# Tuning a minibinder against a Leucobacter IrrE-like protein

The target was an IrrE N-terminal-like domain-containing protein from Leucobacter, and the sequence used may represent one domain of it. The site examined here was made mostly of strands and loops, with a mixture of hydrophobic, polar and charged side chains.

Target sequence: MQPLTYDPAYDPVEHLDRMKTRLVVHSIDLPAIWVPERNMVIRDRGLRSDLIRPVLGHECVHVENSDPGGHHPRHEARANLHSAFRMADPGEWAKLTAIYCDYDRICLELGITRAQFLALHEHQRRSAASRRRLERYGDTIYLEPRMGAGQWAARMSA

Starting design, a 78-residue minibinder: SSKIAAQIEKGKFAFDKAYELFKKSEQTEELFIQLIEYFEPVLAKAEGEDYKKAQKMIADTVKVLKYARSPAKDAFRN

Computed backbone of the complex, before any changes:
């Protein structure tokens, strides 16, 4: 599937520009928000620098699919999964998940959010279940829903 | 300046009215989007306490907008 392909040169700011979508920066209580009525993405001025790229990559999926505004679980799941495939290096994913048990460390090294990590992990788990079963090391840790509190996306799902 | 402060108070009044409609389950998304656009030039000119007030108005408006069109829990409207 074309949208699930890793792009090492992916730049979400350049992607927004290609789609003619305005990127606006304000101090807000969310990492970002897609406002389809104005073809506009607003991101938090205080967003950590390491989160700007993955948070905007998530919003780019909403923009390219013309998602409606508001919180819609299926659209959020797609945004997390498609942006994760676009942004997470599959070779680094394989190495980091074999070495580390800490989701927040893996996310930092990959440059993705926890929600993007969990989406990619669940996708791979489902694919492996059709051919091979998942084994030990990361499974318990990756599926613990209360592990770590560092991602803005978890706050937005409240 | 006193002009910027007056613009902030006018916008706050409009926000409070839009928020009253939101609490009554009226469809208010366009009103909050218009409020964001109203406050943007105000914020660009604001200083000191007026800047903080304009910034807070944008943040509050974005927060309400996120929930204005979703099946948000009644607790948010609370």
């Amino acid at each position: 599937m074309q949208p699930l392909t890793y792009d090492p040169a992916y730049d979400p700011v350049e992607h927004l520009d290609r789609m003619k979508t305005r990127l606006v920066v304000h101090s807000i209580d969310l990492p970002a928000i897609w406002v389809p009525e104005r073809n506009m993405v607003i991101r938090d001025r205080g967003l950590r620098s390491d989160l700007i790229r993955p948070v905007l990559g998530h919003e780019c999926v909403h923009v390219e699919n013309s998602d409606p505004g508001g919180h819609h679980p299926r659209h959020e799941a797609r945004a997390n999964l498609h942006s994760a495939f676009r942004m997470a290096d599959p070779g680094e994913w394989a190495k980091l998940t074999a070495i580390y048990c800490d989701y927040d460390r893996i996310c930092l090294e990959l440059g993705i959010t926890r929600a993007q990590f969990l989406a990619l992990h669940e996708h791979q788990r489902r694919s492996a279940a059709s051919r091979r079963r998942l084994e030990r090391y990361g499974d318990t840790i990756y599926l613990e829903p209360r592990m770590g509190a560092g991602q803005w996306a978890a706050r937005m799902s409240a | 300046s006193s002009k910027i402060a007056a613009q902030i108070e006018k916008g706050k009044f409009a926000f409070d009215k839009a928020y009253e409609l939101f609490k009554k389950s009226e469809q208010t998304e366009e009103l909050f989007i218009q409020l964001i656009e109203y406050f943007e030039p105000v914020l660009a000119k604001a200083e000191g306490e007026d800047y903080k007030k304009a910034q807070k108005m944008i943040a509050d408006t974005v927060k309400v907008l996120k929930y204005a069109r979703s099946p948000a829990k009644d607790a948010f409207r609370n």

Every structure and outcome described here came from a model's prediction, and none from an experiment. Each mutant was made from the best design so far, called the template, and compared with it. The first template was the starting design, which could not be placed on the target with confidence.

## The target loops around Glu37 and Gly69

The mutant with lysine in place of Glu29, in binder helix 2, seemed in the prediction to bind far more strongly than the template. The binder now took up a defined position, with Lys29 lying against target Glu37, forming a salt bridge to it, and donating a hydrogen bond to the backbone of target Pro68. A glutamate there would probably have been repelled by the target's carboxylate, so reversing the charge may have turned a penalty into an attraction. This mutant became the template.

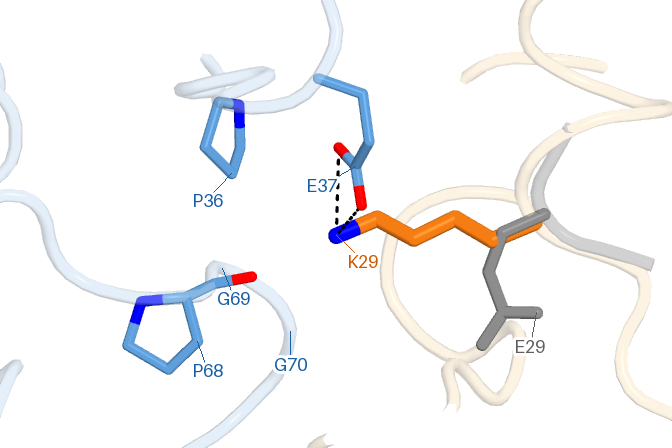
Lysine in place of binder Glu29 near target Glu37 and Pro68, with the old side chain gray, the new one orange and the target's residues blue. Throughout, dashed lines are the polar contacts of just the one model drawn; a bond that most other predictions lack is treated as absent in the text.

Aspartate in place of Lys73, in helix 4, outperformed the template in predicted binding. The lysine had made no lasting contact, whereas Asp73 rested on target Gly69 and hydrogen-bonded to its backbone, despite lying near the like charge of target Glu37. Elsewhere, binder Phe76 settled onto target Pro68, and binder Tyr67 left target His71. The gain could have come from the new contacts or from removing the lysine. The mutation was carried forward alongside Lys29.

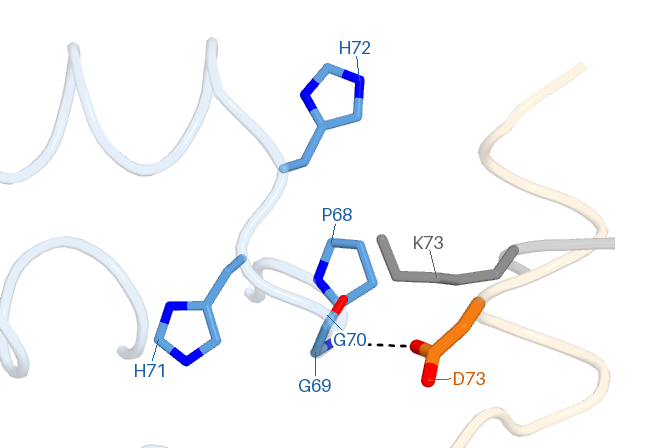
Aspartate in place of binder Lys73, beside target residues Pro68 to His72.

## The target strands and their adjoining loops

For leucine in place of Ala59, in helix 3, the computed verdict was that binding worsened greatly. The alanine had only grazed target Ser27, Ile28 and Asp29, and with leucine the binder no longer docked reliably. A small residue with little contact can matter because it lets two surfaces approach, and leucine may have been too bulky for this gap. Ala59 stayed.

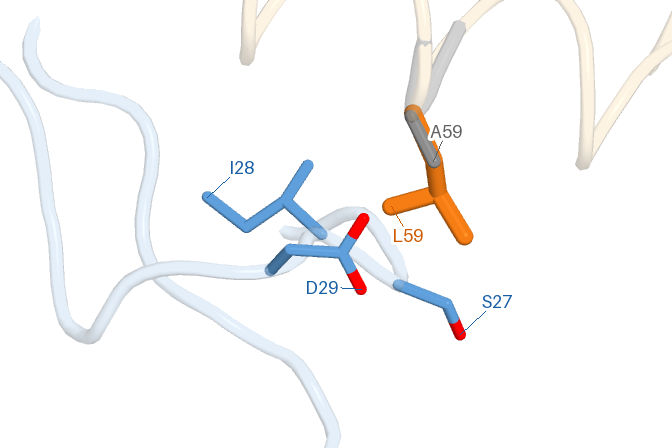
Leucine in place of binder Ala59, laid onto the template's pose beside target Ser27, Ile28 and Asp29.

Incorporating histidine in place of Ile33, in binder helix 2, was predicted to reduce affinity sharply. The isoleucine had nestled against target Val35, Glu37 and Arg38, while the mutant had no dependable placement. Glutamate and arginine have hydrocarbon stems that can join a valine in forming a nonpolar surface, and a polar imidazole ring presumably suited that surface poorly. The template was kept.

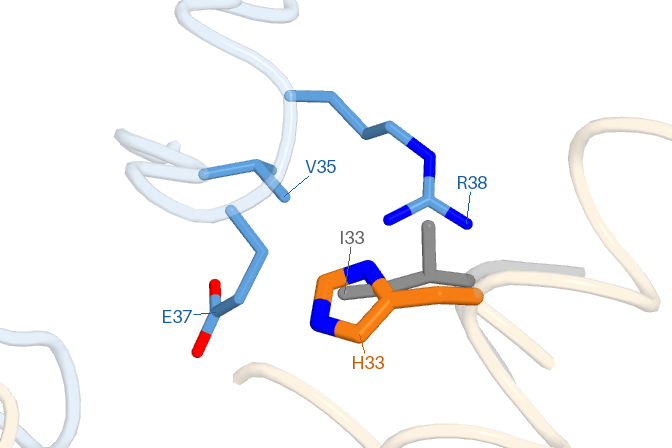
Histidine in place of binder Ile33, laid onto the template's pose near target Val35, Glu37 and Arg38.

A mutant with tyrosine in place of binder Ile33 was built from the same template and was modelled as much the weaker binder. Again the fit against target Val35, Glu37 and Arg38 gave way to an uncertain pose. Tyrosine has ample nonpolar surface, so its length, flat shape or hydroxyl was the likelier problem. It was not carried forward.

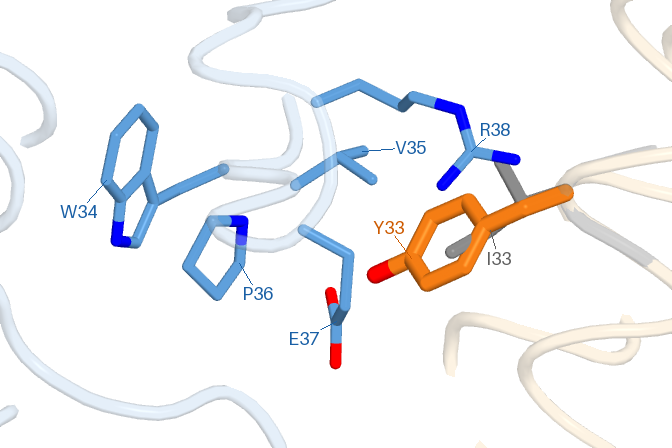
Tyrosine in place of binder Ile33, laid onto the template's pose beside target residues Trp34 to Arg38.

Phenylalanine in place of Ile36, one turn along helix 2, seemed to help predicted binding. The isoleucine had just brushed target Ile42, but the ring lay against target His26, Met40 and Ile42. Its greater reach probably let it cover a largely hydrophobic patch on the strands. Binder Lys66 also gained contact with target Leu30, while binder Leu65 eased away from target Ile33. Phe36 joined Lys29 and Asp73 in the template.

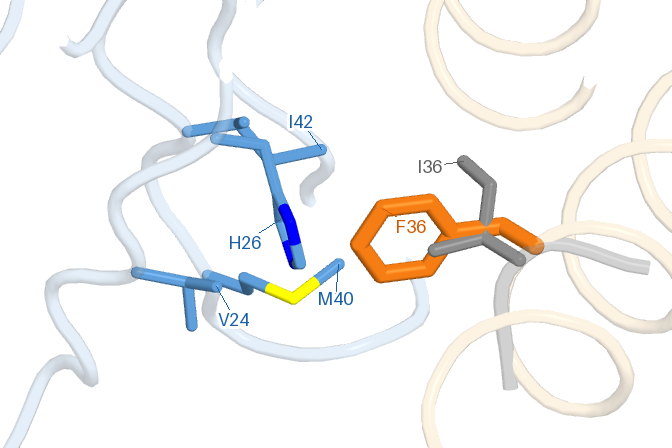
Phenylalanine in place of binder Ile36, with target Val24, His26, Met40 and Ile42.

With glutamine in place of binder Ile33, the mutant appeared in the model to bind far less strongly than the new template. No convincing complex remained, where isoleucine had rested on target Val35, Glu37 and Arg38. Glutamine is flexible and has no ring, so ring bulk alone could not explain the results at this position. All three replacements added polar groups and gave up a compact, branched hydrocarbon, which the site apparently preferred. The isoleucine was retained.

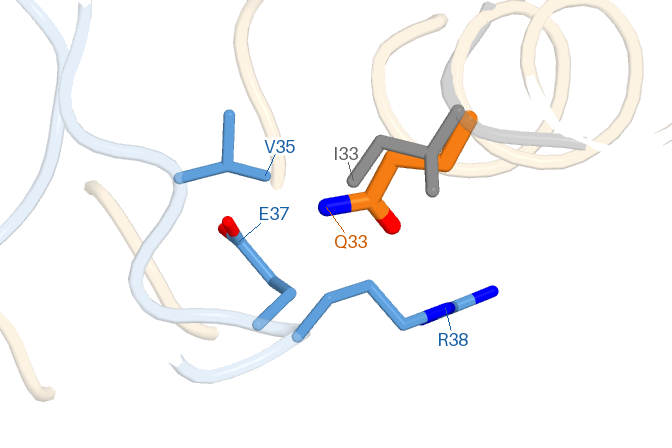
Glutamine in place of binder Ile33, laid onto the template's pose near target Val35, Glu37 and Arg38.

## Along binder helix 3

Tyrosine in place of Thr61 underperformed the template in computed binding. Neither side chain kept in touch with the target. The differences lay elsewhere, as binder Glu40 came to lean on target His26 and binder Lys66 lost its contact with target Leu30. These shifts did not clearly explain the result, though the large ring may have disturbed the binder's own packing. Thr61 stayed.

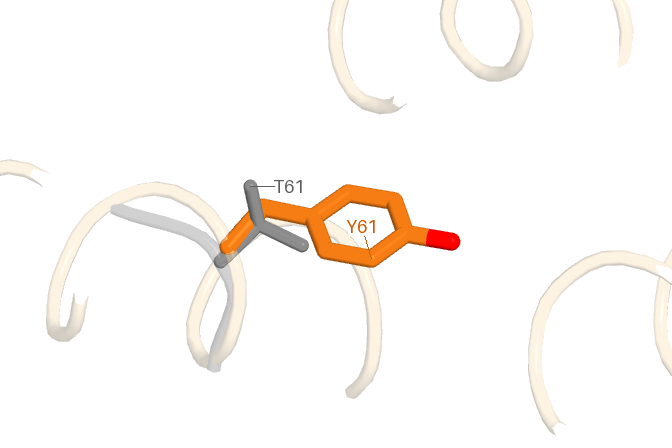
Tyrosine in place of binder Thr61, with no target residue close enough to be drawn.

The verdict on tyrosine in place of Leu65 was that predicted binding worsened greatly. The leucine had made only glancing contact with target Ile33. The mutant adopted a different pose, in which Tyr65 lay against target Leu134 and Glu135 and hydrogen-bonded to the latter. Those contacts belonged to another arrangement of the complex, so they could not be read as additions to the existing interface. The mutation was dropped.

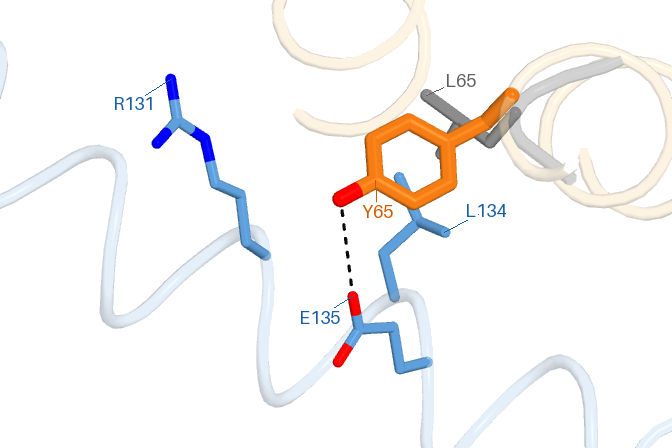
Tyrosine in place of binder Leu65, with the old binder laid onto the new pose near target Arg131, Leu134 and Glu135.

Introducing leucine in place of Val62 was predicted to lower affinity by a wide margin. Valine had sat against target Ile28, and leucine reached target His26 and Ile42 as well. Meanwhile binder Glu40 traded its hydrogen bond to target His26 for a salt bridge with target Arg22, binder Gln55 stopped resting on target Ser27, and binder Asp60 drew away from the like-charged target Asp29. Even with new contacts and a repulsion relieved, the extra bulk seemed to have upset a close fit. The template kept its valine.

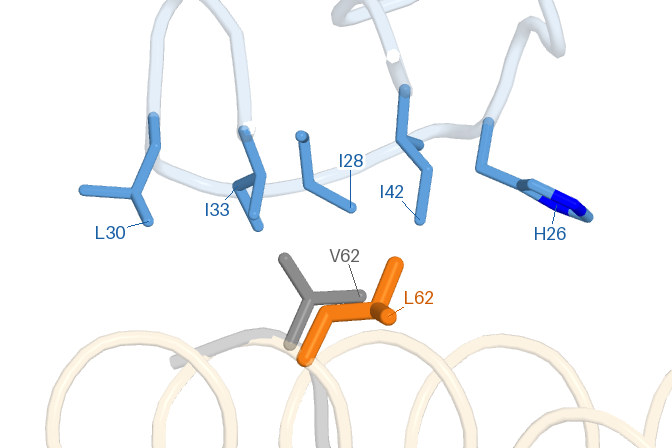
Leucine in place of binder Val62, among target His26, Ile28, Leu30, Ile33 and Ile42.

The mutant with alanine in place of Leu65, built from the same template, was computed to be by far the weaker binder. The pose changed here too, and Ala65 met target Leu134, whereas leucine had skimmed target Ile33. Since both a larger and a smaller residue moved the binder, Leu65 may have supported the shape of the binding face despite its slight direct contact. It remained in place.

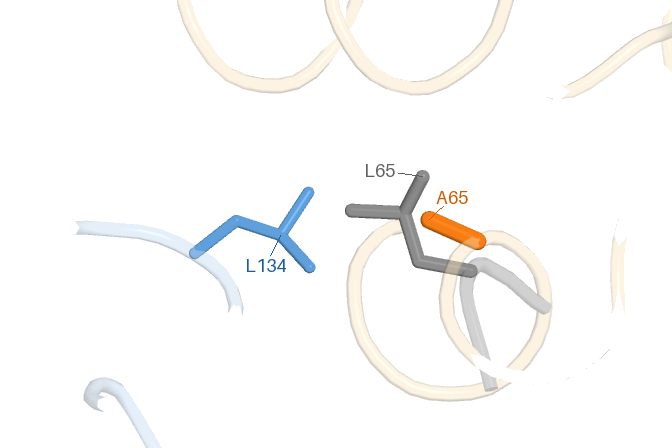
Alanine in place of binder Leu65, with the old binder laid onto the new pose beside target Leu134.

## Backbone contacts in the target loops

Glutamate in place of Asp73 seemed neutral for predicted binding. The longer side chain still touched target Gly69 and now reached Pro68, and its hydrogen bond moved from the backbone of target Gly69 to that of Gly70. It stayed near the negative charge of target Glu37. The loop apparently accommodated either acid, and the template kept Asp73.

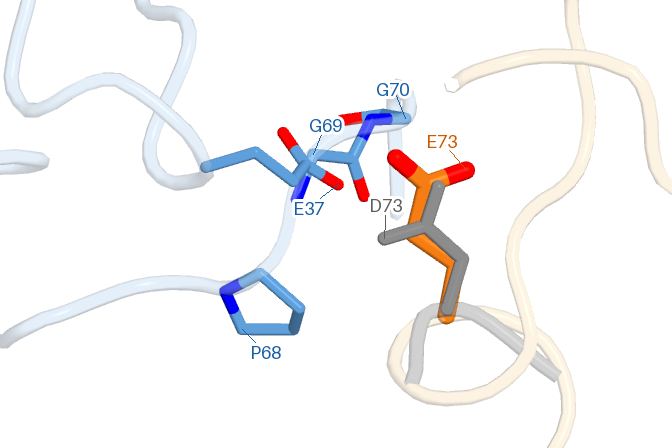
Glutamate in place of binder Asp73, with target Glu37, Pro68, Gly69 and Gly70.

The mutant with serine in place of Gln55, in helix 3, appeared in the prediction to bind about as strongly as the template. Glutamine had lain along target Ser27 and hydrogen-bonded to its backbone, while the short serine scarcely reached it. An exposed hydrogen bond often adds little because water can satisfy both partners, which may have been the case here. Gln55 was retained.

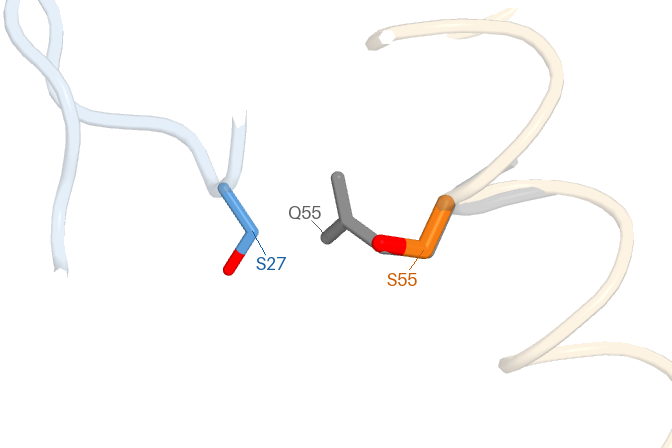
Serine in place of binder Gln55, next to target Ser27.

## The stretch from target His26 to Leu30

Serine in place of Ile58, also in helix 3, fell far short of the template in modelled binding. The isoleucine had pressed against target His26, and serine both touched that ring and hydrogen-bonded to it. However, binder Glu40 lost its own hydrogen bond to His26 and paired with target Arg22, as it had in the Leu62 mutant. The new polar contacts probably could not repay the loss of hydrophobic bulk and of the original hydrogen bond. Ile58 stayed.

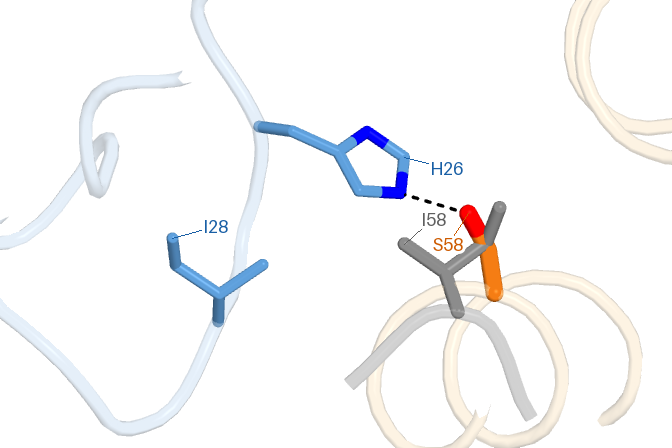
Serine in place of binder Ile58, with target His26 and Ile28.

For glycine in place of Phe36, the verdict was a steep decline in predicted binding. Without the ring that had covered target His26, Met40 and Ile42, the binder found no settled position. Glycine also tends to destabilize helices, which may have added to the damage. Phenylalanine had thus outranked both smaller residues, suggesting that this patch needed filling, and it was kept.

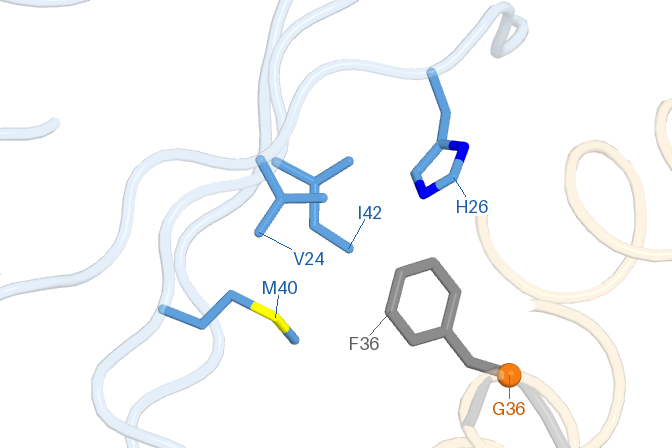
Glycine in place of binder Phe36, laid onto the template's pose near target Val24, His26, Met40 and Ile42.

Incorporating glutamate in place of Ala59 was predicted to reduce affinity. Where alanine had lightly met the loop, glutamate leaned on target Ile28 and brought its charge close to target Asp29. Binder Asp60 moved away from that aspartate, and binder Gln55 lost its packing against target Ser27. Repulsion may have contributed, but uncharged leucine had also fared badly here, so limited room was the simplest shared explanation. The template was unchanged.

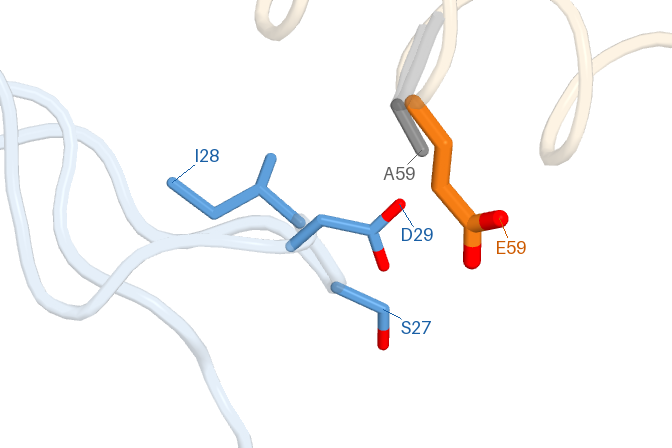
Glutamate in place of binder Ala59, beside target Ser27, Ile28 and Asp29.

A mutant with arginine in place of Lys66, in helix 3, was made from the template and was modelled as neither a stronger nor a weaker binder. Lysine had touched target Leu30 and His71. Arginine kept only the Leu30 contact, while binder Glu40 gained packing against target His26. Either long, positive side chain seemed able to lay its stem on the leucine, and Lys66 was retained.

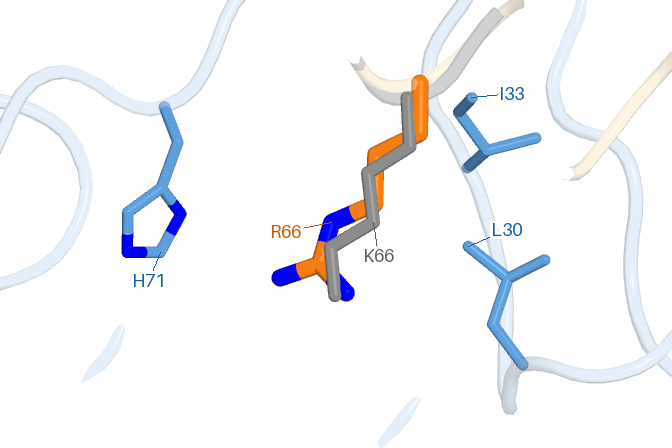
Arginine in place of binder Lys66, with target Leu30, Ile33 and His71.

## Binder helix 4

Leucine in place of Asp73 seemed to leave predicted binding about where it was. The aspartate's packing and hydrogen bond at target Gly69 disappeared, along with the like-charge pairing with target Glu37, and leucine made no persistent contact of its own. Binder Glu40 again gained packing on target His26. Since aspartate, glutamate and leucine performed alike, the earlier gain may have owed more to losing lysine than to making a hydrogen bond. Asp73 stayed.

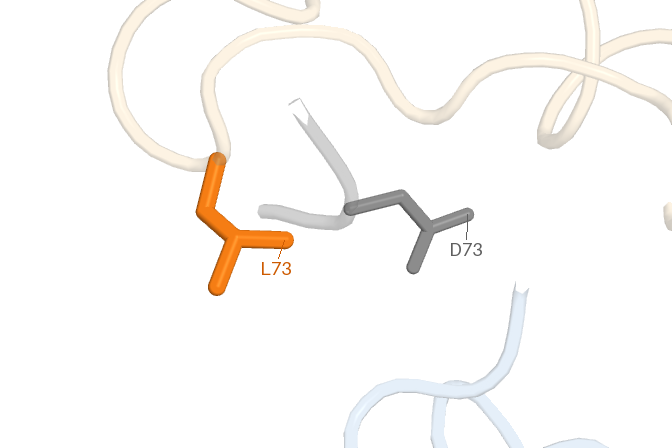
Leucine in place of binder Asp73, with the old binder laid onto the new pose and no target residue near enough to be drawn.

With valine in place of Phe76, the mutant appeared in the model to bind about as strongly as the template. The ring had spanned target Pro68, His72 and His75, whereas valine reached only Pro68. The histidine contacts therefore seemed to add little, in contrast to the aromatic packing at binder position 36. The template kept Phe76.

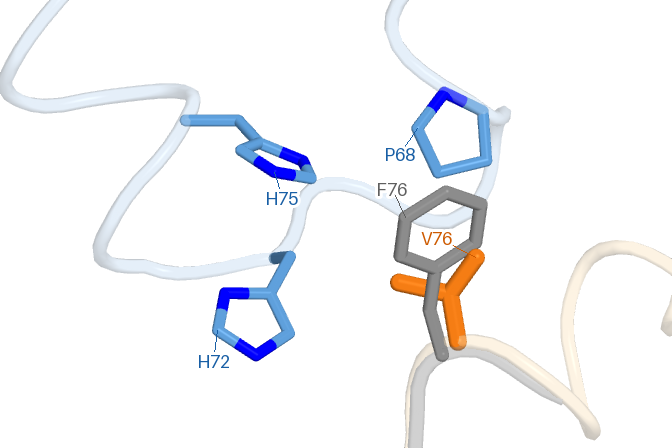
Valine in place of binder Phe76, with target Pro68, His72 and His75.

## The interface as a whole

The best design carried lysine in place of Glu29, phenylalanine in place of Ile36 and aspartate in place of Lys73. It ranked far above the start in predicted binding, and its interface was modelled with confidence.

Final sequence: SSKIAAQIEKGKFAFDKAYELFKKSEQTKELFIQLFEYFEPVLAKAEGEDYKKAQKMIADTVKVLKYARSPADDAFRN

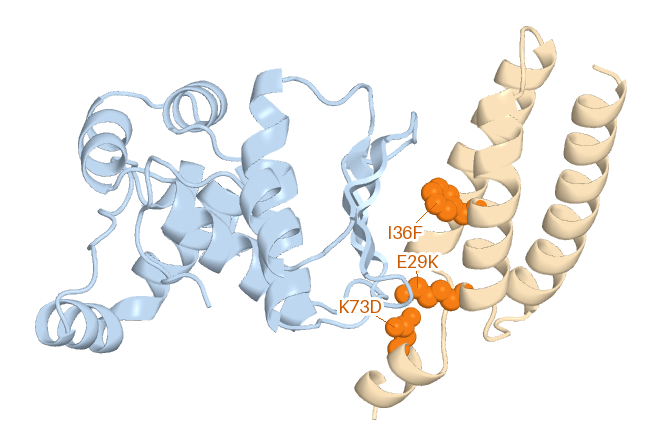
The whole final complex, with the target pale blue, the binder pale orange and the side chains that differ from the start shown as orange spheres.

The predictions favored a closely fitted hydrophobic center on binder helices 2 and 3. It consisted of an aromatic ring at position 36 over target His26, Met40 and Ile42, isoleucine at 33 against target Val35 and its neighboring loop, isoleucine at 58 on target His26, and valine at 62 on target Ile28. A small residue at binder position 59 and leucine at 65 were also preferred, although they hardly met the target.

Around that center, the predictions favored a positive charge at binder position 29, facing target Glu37. The final model also had salt bridges from binder Glu30 and Glu37 to target Arg38 and from binder Lys63 to target Asp29, plus the hydrogen bond from binder Glu40 to target His26, though no mutant tested these directly. Binder positions 55, 66, 73 and 76 each accepted alternatives with little predicted change.

The choices to avoid in the binder, according to the predictions, were glutamate at 29, lysine at 73, polar or aromatic replacements at 33, smaller side chains at 36 or 58, added bulk at 59, 61 or 62, and either tyrosine or alanine at 65.